Mutating a minibinder against acylphosphatase

The target is acylphosphatase from an Elusimicrobiota bacterium.

Target sequence: MGETLICVRIIVKGRVQGIGYRWFVQEIAQQENICGYVKNNIDGSVEIVAESYQKTNIDRFIQRIKTEHDYAIIKDIEVQPLPPKNYKNFKILF

Starting binder sequence: MKKYLKKIIKRILKLKLSKKTKKLLKKLIKLLASKGLEEIKKDPEARDKFIGILGLIMREVRKINPDFVLDEKNKKAKNVSFDEFLKKLFN

Folding the sequences together gives this model.
Amino acid sequence: MGETLICVRIIVKGRVQGIGYRWFVQEIAQQENICGYVKNNIDGSVEIVAESYQKTNIDRFIQRIKTEHDYAIIKDIEVQPLPPKNYKNFKILF
Amino acid sequence: MKKYLKKIIKRILKLKLSKKTKKLLKKLIKLLASKGLEEIKKDPEARDKFIGILGLIMREVRKINPDFVLDEKNKKAKNVSFDEFLKKLFN
């Protein structure tokens, strides 16, 4: 039942760069057992790839990154399915 | 500016911090020692890392002491105090 690996790309738009958001996202990912990565895109958005066997963990991860950063102002979040890549940790990419 | 930051770090060190939070604090201090505050202010990636690490520390600190504020004079608004702290540090 929980053996299907689920992977999504998440694009976060708004005031989300230069405020430590990538480190916050990594912390929440670790707490929710999410693998993948987070990086700053050149266009000012933050890109996240989130992978888990548990859809509920991905749903909680998305909700927490939307609401729990004291400083971020999130204007839009886009979520798109991806083929699984079997990530082993959650990294900040530069 | 350096003295203000040292006071805050000393206040945090008086708390019974988790092992993870202590590692984050060591990383923050090492970043300050290696680059200095003025170089962190000029480098967007270093500034972002500093803010990120400090933010994670503060989330854990407030779990231990929900009334902890960075500016003892402005206890009314925790989020405003953090924003004002960053303005003092980087402006």

Every structure and outcome here comes from prediction, and none from measurement.

Trial 1. Q: Binder K49 rests on target W23, and binder L56 on target W23 and E27. Binder R59 touches target F24 and holds target E68 by a salt bridge and a backbone hydrogen bond. What does K49F/L56H/R59H do?

A: It ranks far below the starting design, which remains the reference. No reliable binding arrangement emerges. Histidine is shorter than arginine and mostly neutral, so it probably cannot keep the salt bridge, but any of the mutations could be responsible.

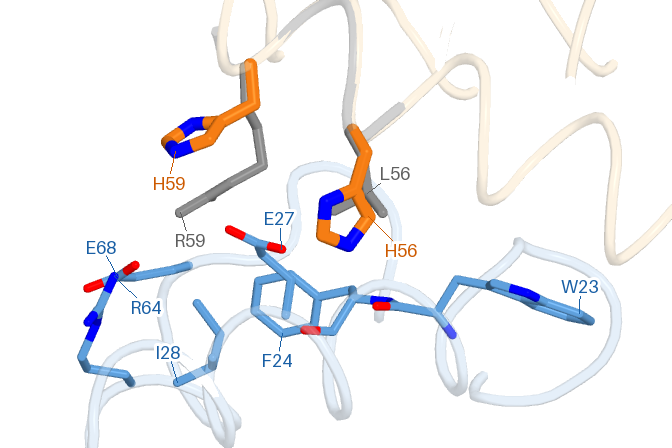
R59H and L56H are overlaid on the reference pose near target W23, F24, E27 and E68, with old side chains gray, new ones orange and target residues blue. The close-ups each come from a single predicted structure, whose polar contacts are dashed; the text goes by what most predictions agree on, which may be fewer bonds.

Trial 2. Q: Binder K20, in helix 2, forms a salt bridge with target E27, while binder N74 lies in a loop with no lasting target contact. How does K20R/N74D fare?

A: It is expected to be a stronger binder and becomes the reference. R20 keeps the salt bridge and adds a hydrogen bond to target Q30, although binder R59 leaves target F24. Arginine's broad guanidinium group can serve neighboring partners at once, a likely source of the gain since D74 still makes no steady contact.

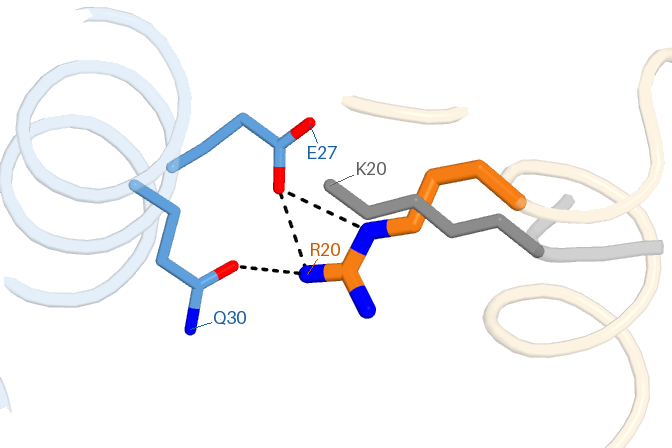
K20R is shown with target E27 and Q30.

Trial 3. Q: Binder E45 pairs with target R22 and touches target F94, and binder D83 lies against target Y71. What comes of exchanging the acids in E45D/D83E?

A: The ranking is essentially unchanged, and the reference stays. The shorter D45 only grazes target R22, W23 and F94, while E83 still meets target Y71. The salt bridge from position 45 may therefore contribute little.

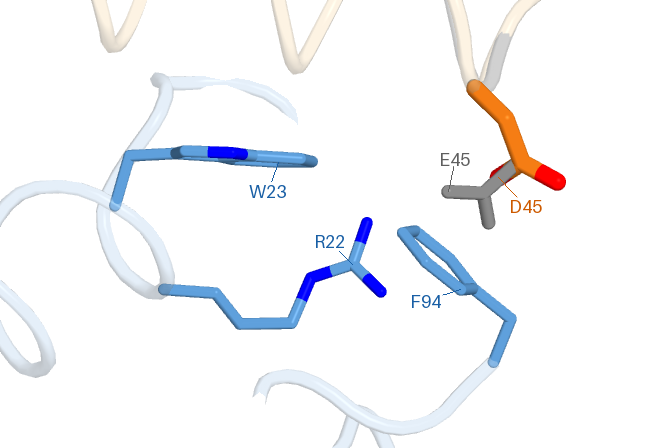
E45D is shown with target R22, W23 and F94.

Trial 4. Q: Binder R20 bonds to target E27 and Q30, binder L56 lies on target W23 and E27, and binder D83 meets target Y71. What happens with R20K/L56K/D83K?

A: The calculation strongly disfavors it. K20 loses the salt bridge, K56 keeps only target E27, and K83 gains a backbone hydrogen bond with target Y71 but approaches the positive target R15. Binder R59 switches from target E68 to E27, which binder E60 also nears. Lost contacts and like-charge repulsion probably add up.

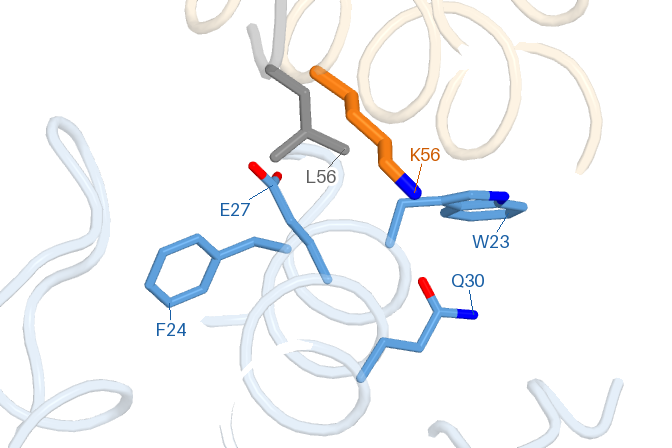
L56K appears beside target W23, F24, E27 and Q30.

Trial 5. Q: Binder R20 engages target E27 and Q30, while binder F82 and D83 both touch target Y71. Where does R20Y/F82L/D83E rank?

A: It ranks lower than the reference. Y20 lies against target E27 and hydrogen bonds to it, but has no charge and misses target Q30. L82 and E83 retain target Y71, E83 pairs with target R15, and binder L56 slides from target W23 to F24. The new salt bridge apparently fails to repay the losses elsewhere.

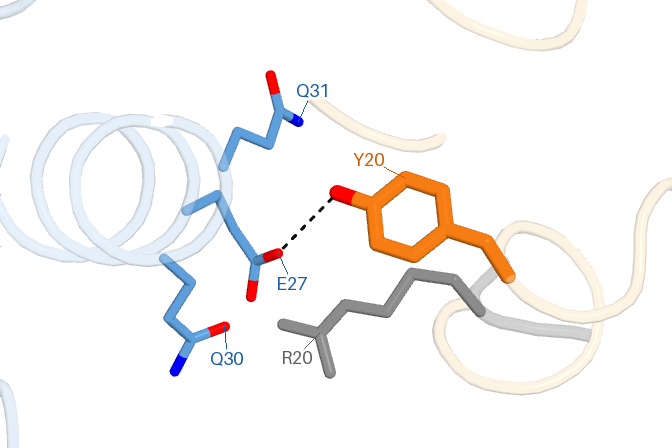
R20Y is drawn with target E27, Q30 and Q31.

Trial 6. Q: Binder R20 and E45 form salt bridges with target E27 and R22, respectively. What is the effect of R20W/E45D?

A: It is expected to reduce affinity greatly. D45 keeps its salt bridge, but W20 settles on target Q31 and the binder shifts. Binder L24 and K27 now meet target E27, while binder D48 loses target G18 and binder L56 loses target W23. A bulky, neutral ring seems poorly suited to the polar patch that arginine occupies.

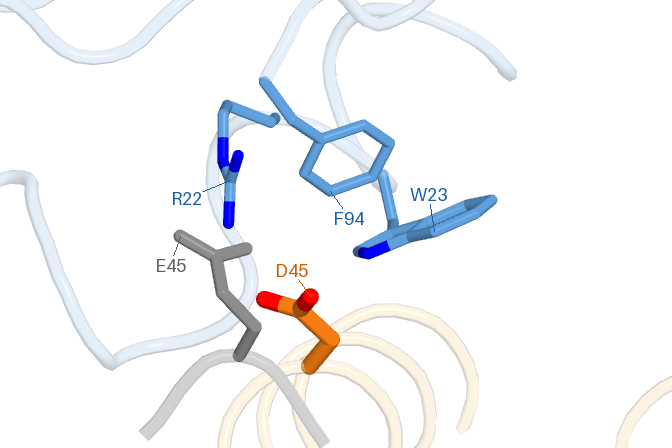
E45D appears with target R22, W23 and F94.

Trial 7. Q: Binder R20 reaches target E27 and Q30, and binder L56 covers target W23 and E27. How does R20Y/L56T compare?

A: This variant is expected to be a much weaker binder. Y20 and T56 only brush target E27, and binder R59 lets go of target E68. Removing a positive charge while shortening a nearby side chain plausibly loosens the hold on this target helix from both binder helices 2 and 4.

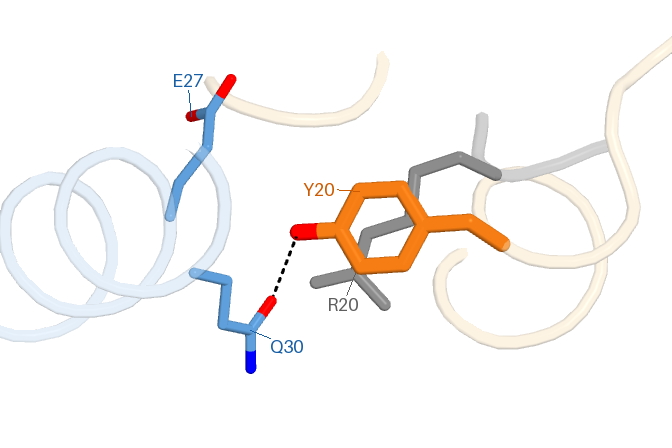
R20Y is shown beside target E27 and Q30.

Trial 8. Q: Binder E45 contacts target R22 and F94, and binder I51 sits against target I19. What follows from E45D/I51A?

A: The design ranks far lower. D45 preserves both contacts, whereas A51 scarcely reaches target I19 and G20. Since E45D is tolerated in trial 3, the likelier cause is the loss of isoleucine's hydrophobic bulk against this target loop.

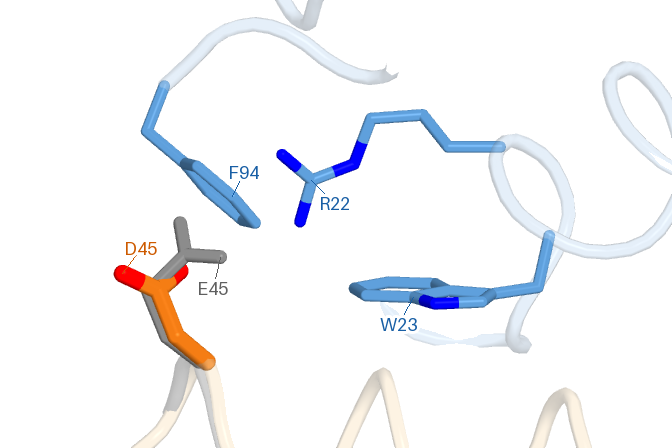
E45D is drawn near target R22, W23 and F94.

Trial 9. Q: Binder F82 and D83, in helix 6, both lean on target Y71. What does the calculation make of F82W/D83E?

A: It ranks about level with the reference, which is kept. Both new residues still touch target Y71, and E83 adds a hydrogen bond through its backbone. This patch seems to accept larger side chains of similar chemistry without rewarding them.

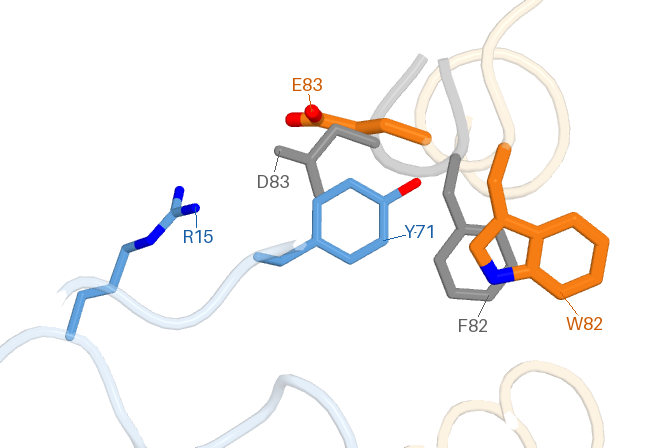
D83E and F82W are shown with target R15 and Y71.

Trial 10. Q: Binder D48 hydrogen bonds to the backbone of target I19 and G20, pairs with target R22, and touches target G18 and W23. Binder E45 meets target R22 and F94, and binder F82 meets target Y71. How does E45D/D48H/F82W fare?

A: It is heavily disfavored by the calculation, which cannot place the binder with confidence. E45D and F82W are each tolerated in earlier combinations, so suspicion falls on D48H. A small carboxylate can accept hydrogen bonds from backbone amides while pairing with arginine, a role histidine is unlikely to fill.

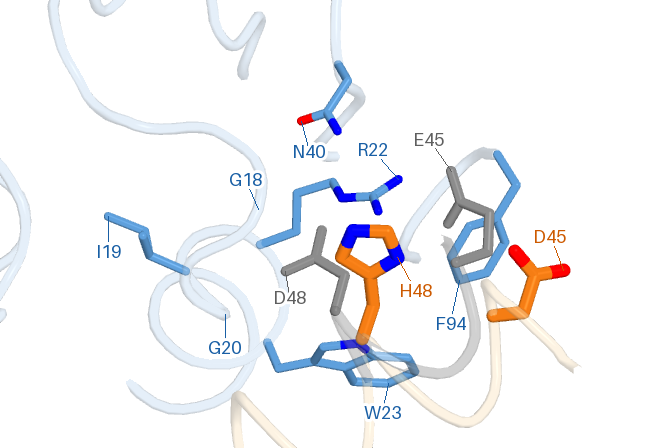
D48H and E45D appear with target G18, I19, G20, R22, W23 and F94.

Trial 11. Q: Binder D48 grips the target loop from G18 to G20 along with R22 and W23. Binder R59 bonds to target E68, close to target R64. What does D48A/R59V bring?

A: A much weaker binder is expected, and no dependable pose is found. Neither alanine nor valine can form a salt bridge or a side-chain hydrogen bond, so helix 4 probably loses polar attachments at both sites. Their shares of the loss cannot be separated here.

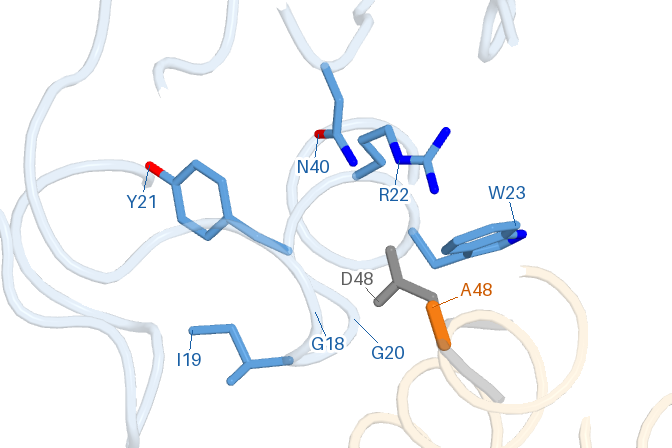
D48A is overlaid on the reference pose beside target G18, I19, G20, R22 and W23.

Trial 12. Q: Binder I53 skims target W23, binder L56 contacts target W23 and E27, and binder F82 rests on target Y71. What happens with I53V/L56Y/F82V?

A: It ranks much lower. The modelled complex is too uncertain for contacts to explain why. Tyrosine might crowd the target helix while the smaller valines leave gaps, but that is conjecture.

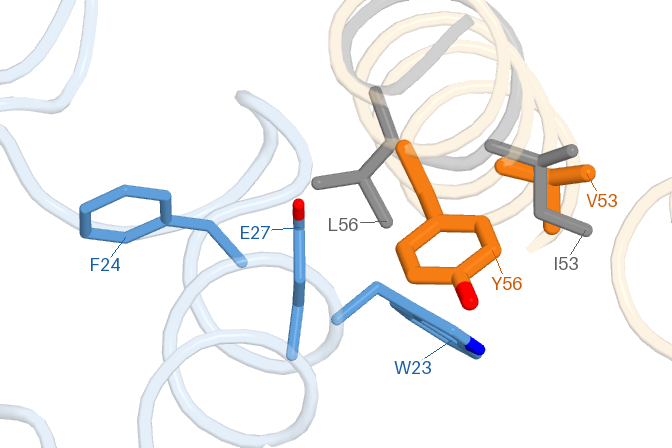
L56Y and I53V are drawn with target W23, F24 and E27.

Trial 13. Q: Binder K49 and L56 both lie against target W23, and L56 also touches target E27. Where does K49M/L56N rank?

A: It ranks higher and becomes the reference. M49 stays on target W23, and N56 hydrogen bonds to that residue's backbone while retaining target E27. Binder R59 trades target E68 for F24 and moves away from target R64, which binder K63 now approaches. Methionine probably offers the ring a better nonpolar surface, and asparagine adds a directional bond, though neither is tested alone. The link to target E68 appears dispensable.

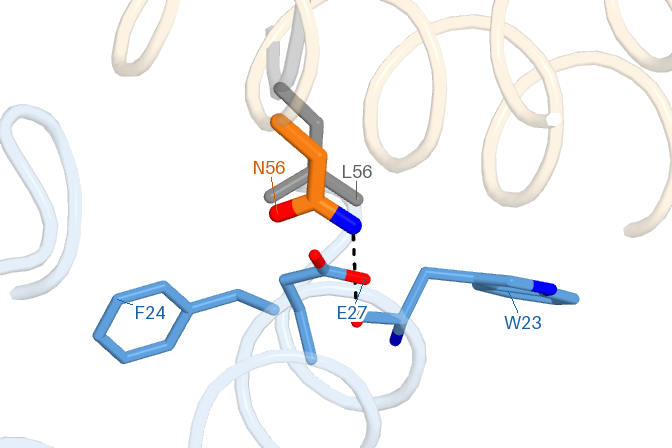
L56N is shown with target W23, F24 and E27.

Trial 14. Q: Binder D48 still bonds to target I19, G20 and R22, and binder R59 now rests on target F24. What is the effect of D48I/R59L?

A: It is expected to reduce affinity sharply, and the binder finds no convincing placement. Leucine could in principle suit target F24, but isoleucine offers nothing to backbone amides or to arginine's charge. As in trials 10 and 11, losing D48 is the likely problem.

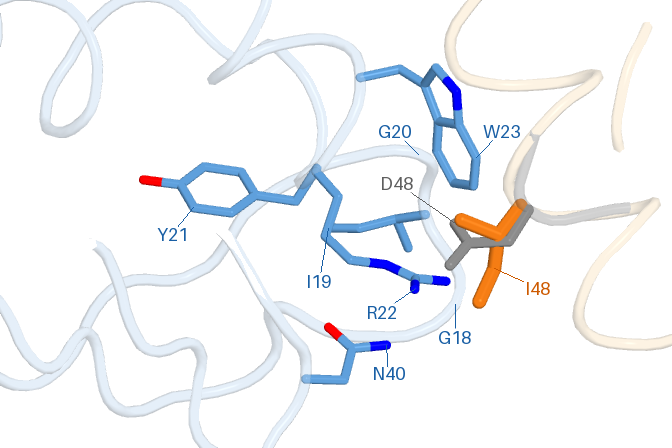
D48I is laid onto the reference pose near target G18, I19, G20, R22 and W23.

Trial 15. Q: Binder I53 just reaches target W23, while binder N56 bonds to that residue's backbone and touches target E27. How does I53L/N56I compare?

A: The calculation disfavors it. L53 lies against target W23, I56 spreads over target W23, F24 and E27, and binder R59 regains its salt bridge with target E68. However, the hydrogen bond from position 56 is gone, and binder D48 loses touch with target W23. The added packing may be worth less than the arrangement it replaces.

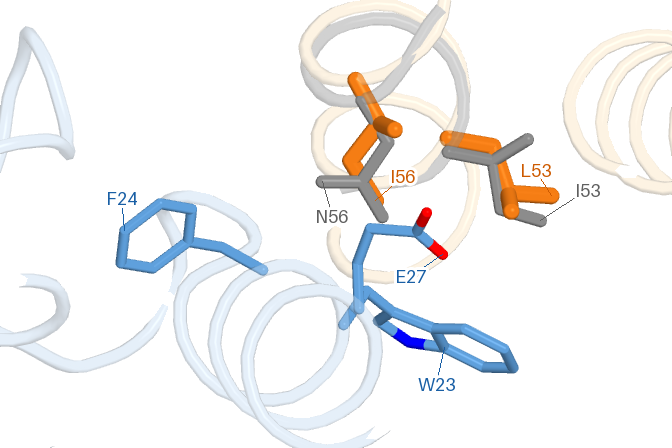
N56I and I53L appear beside target W23, F24 and E27.

Trial 16. Q: Binder M49 sits on target W23, and binder R62 forms a salt bridge with target D70. What comes of M49Y/R62Y?

A: The variant is expected to be a far weaker binder. Y49 still meets target W23, but Y62 has no lasting partner, and binder F82 comes against target D70. The lost charge pair is a plausible cause, although a rigid ring at position 49 may also fit less well than flexible methionine.

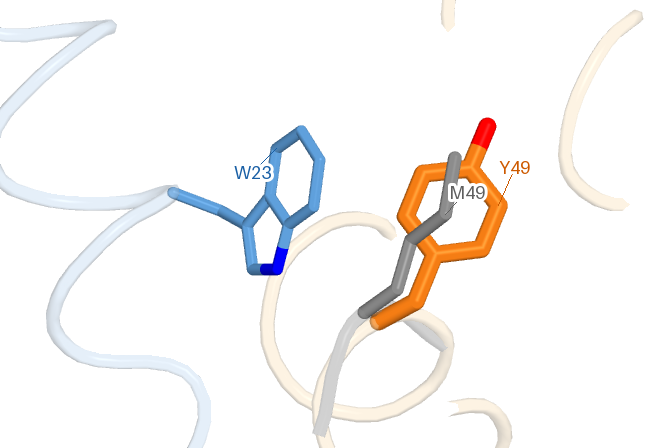
M49Y is shown with target W23.

Trial 17. Q: Binder L24 grazes target E27, binder I53 grazes target W23, and binder L86 has no steady target contact. What does L24Q/I53L/L86P do?

A: It is expected to enhance affinity and is carried forward as the reference. Q24 hydrogen bonds to target E27, L53 settles on target W23, P86 lightly touches target Y71, and binder R20 lies against target Q30. An amide probably suits the acid better than leucine does, and leucine's different branching may help position 53 reach the ring. No mutation can be credited alone, but the presence of I53L here points to N56I as the liability in trial 15.

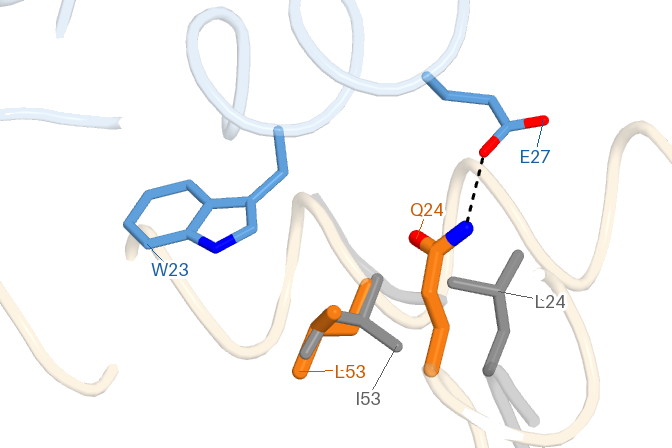
L24Q and I53L are drawn with target W23 and E27.

Trial 18. Q: Binder R20 pairs with target E27 and touches target Q30, while binder R59 rests on target F24 and now pairs with target D70. How does R20F/R59K fare?

A: It ranks lower. F20 lies across target Q26, E27 and Q30 without a salt bridge, and K59 keeps target D70 but loses target F24. Binder E60 also ends up near target E27. That target acid thus loses a positive partner and gains a negative neighbor, which probably contributes to the drop.

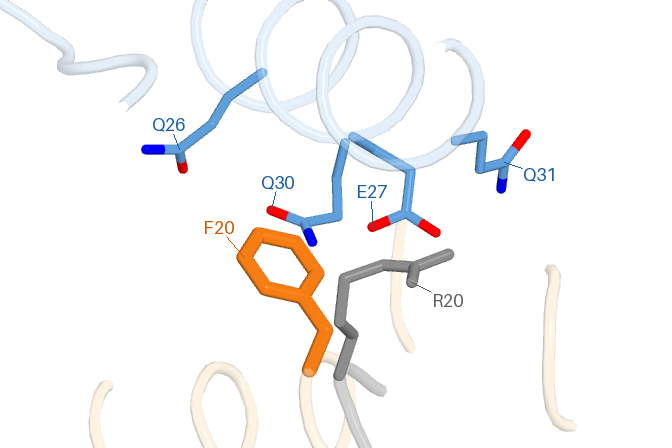
R20F is shown with target Q26, E27, Q30 and Q31.

Trial 19. Q: Binder D48 bonds to target I19, G20 and R22, binder M49 contacts target W23, and binder F85 brushes target Y71. What follows from D48H/M49V/F85W?

A: It is strongly disfavored by the calculation, and the reference stands. There is no trustworthy pose to inspect. The result matches every other replacement of D48, suggesting again that the carboxylate matters, though the accompanying mutations may contribute.

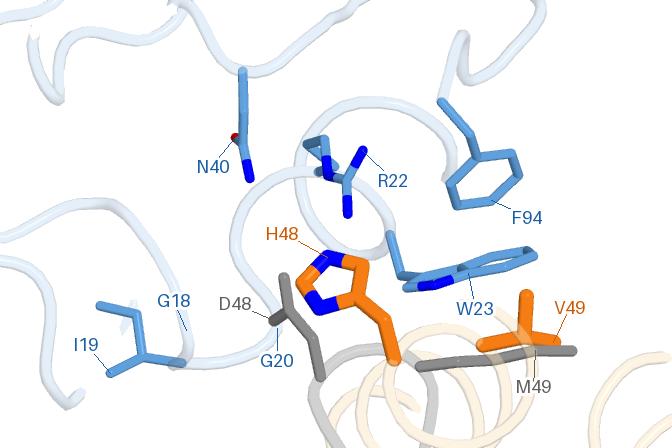
D48H and M49V appear with target G18, I19, G20, R22 and W23.

The best design is the reference from trial 17, carrying K20R/L24Q/K49M/I53L/L56N/N74D/L86P. It ranks far higher than the starting design, and its interface is predicted with confidence.

Final binder sequence: MKKYLKKIIKRILKLKLSKRTKKQLKKLIKLLASKGLEEIKKDPEARDMFIGLLGNIMREVRKINPDFVLDEKDKKAKNVSFDEFPKKLFN

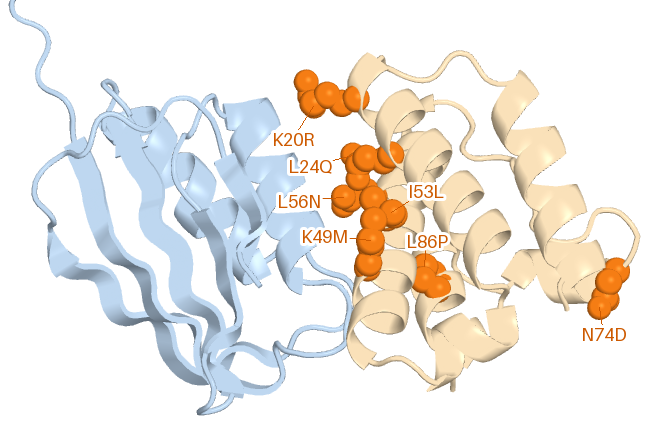
The whole final complex is shown with the target pale blue, the binder pale orange and the side chains that differ from the start as orange spheres.

Q: What does this target want from a binder?

A: The predictions favor an interface built on binder helix 4, with aspartate at position 48 bonding to target R22 and the backbone of target I19 and G20. Around it they favor nonpolar side chains: binder I51 against target I19, and binder M49 and L53 against target W23. Farther along, they favor asparagine at position 56 for the backbone of target W23, and arginines at positions 59 and 62 near target D70, with binder R59 also covering target F24. From helix 2, the preferred partners for target E27 are arginine at position 20 and a hydrogen-bonding glutamine at position 24. Helix 6 contacts target Y71 through binder D83 and K87, and conservative changes such as F82W/D83E or E45D/D83E make little difference.

The predictions argue against replacing binder D48, shrinking binder I51, or putting aromatic rings in place of binder R20 or R62. Designs with histidine, lysine, threonine, tyrosine or isoleucine at binder position 56 also rank lower. Because every trial combines mutations, these preferences for individual positions remain inferences.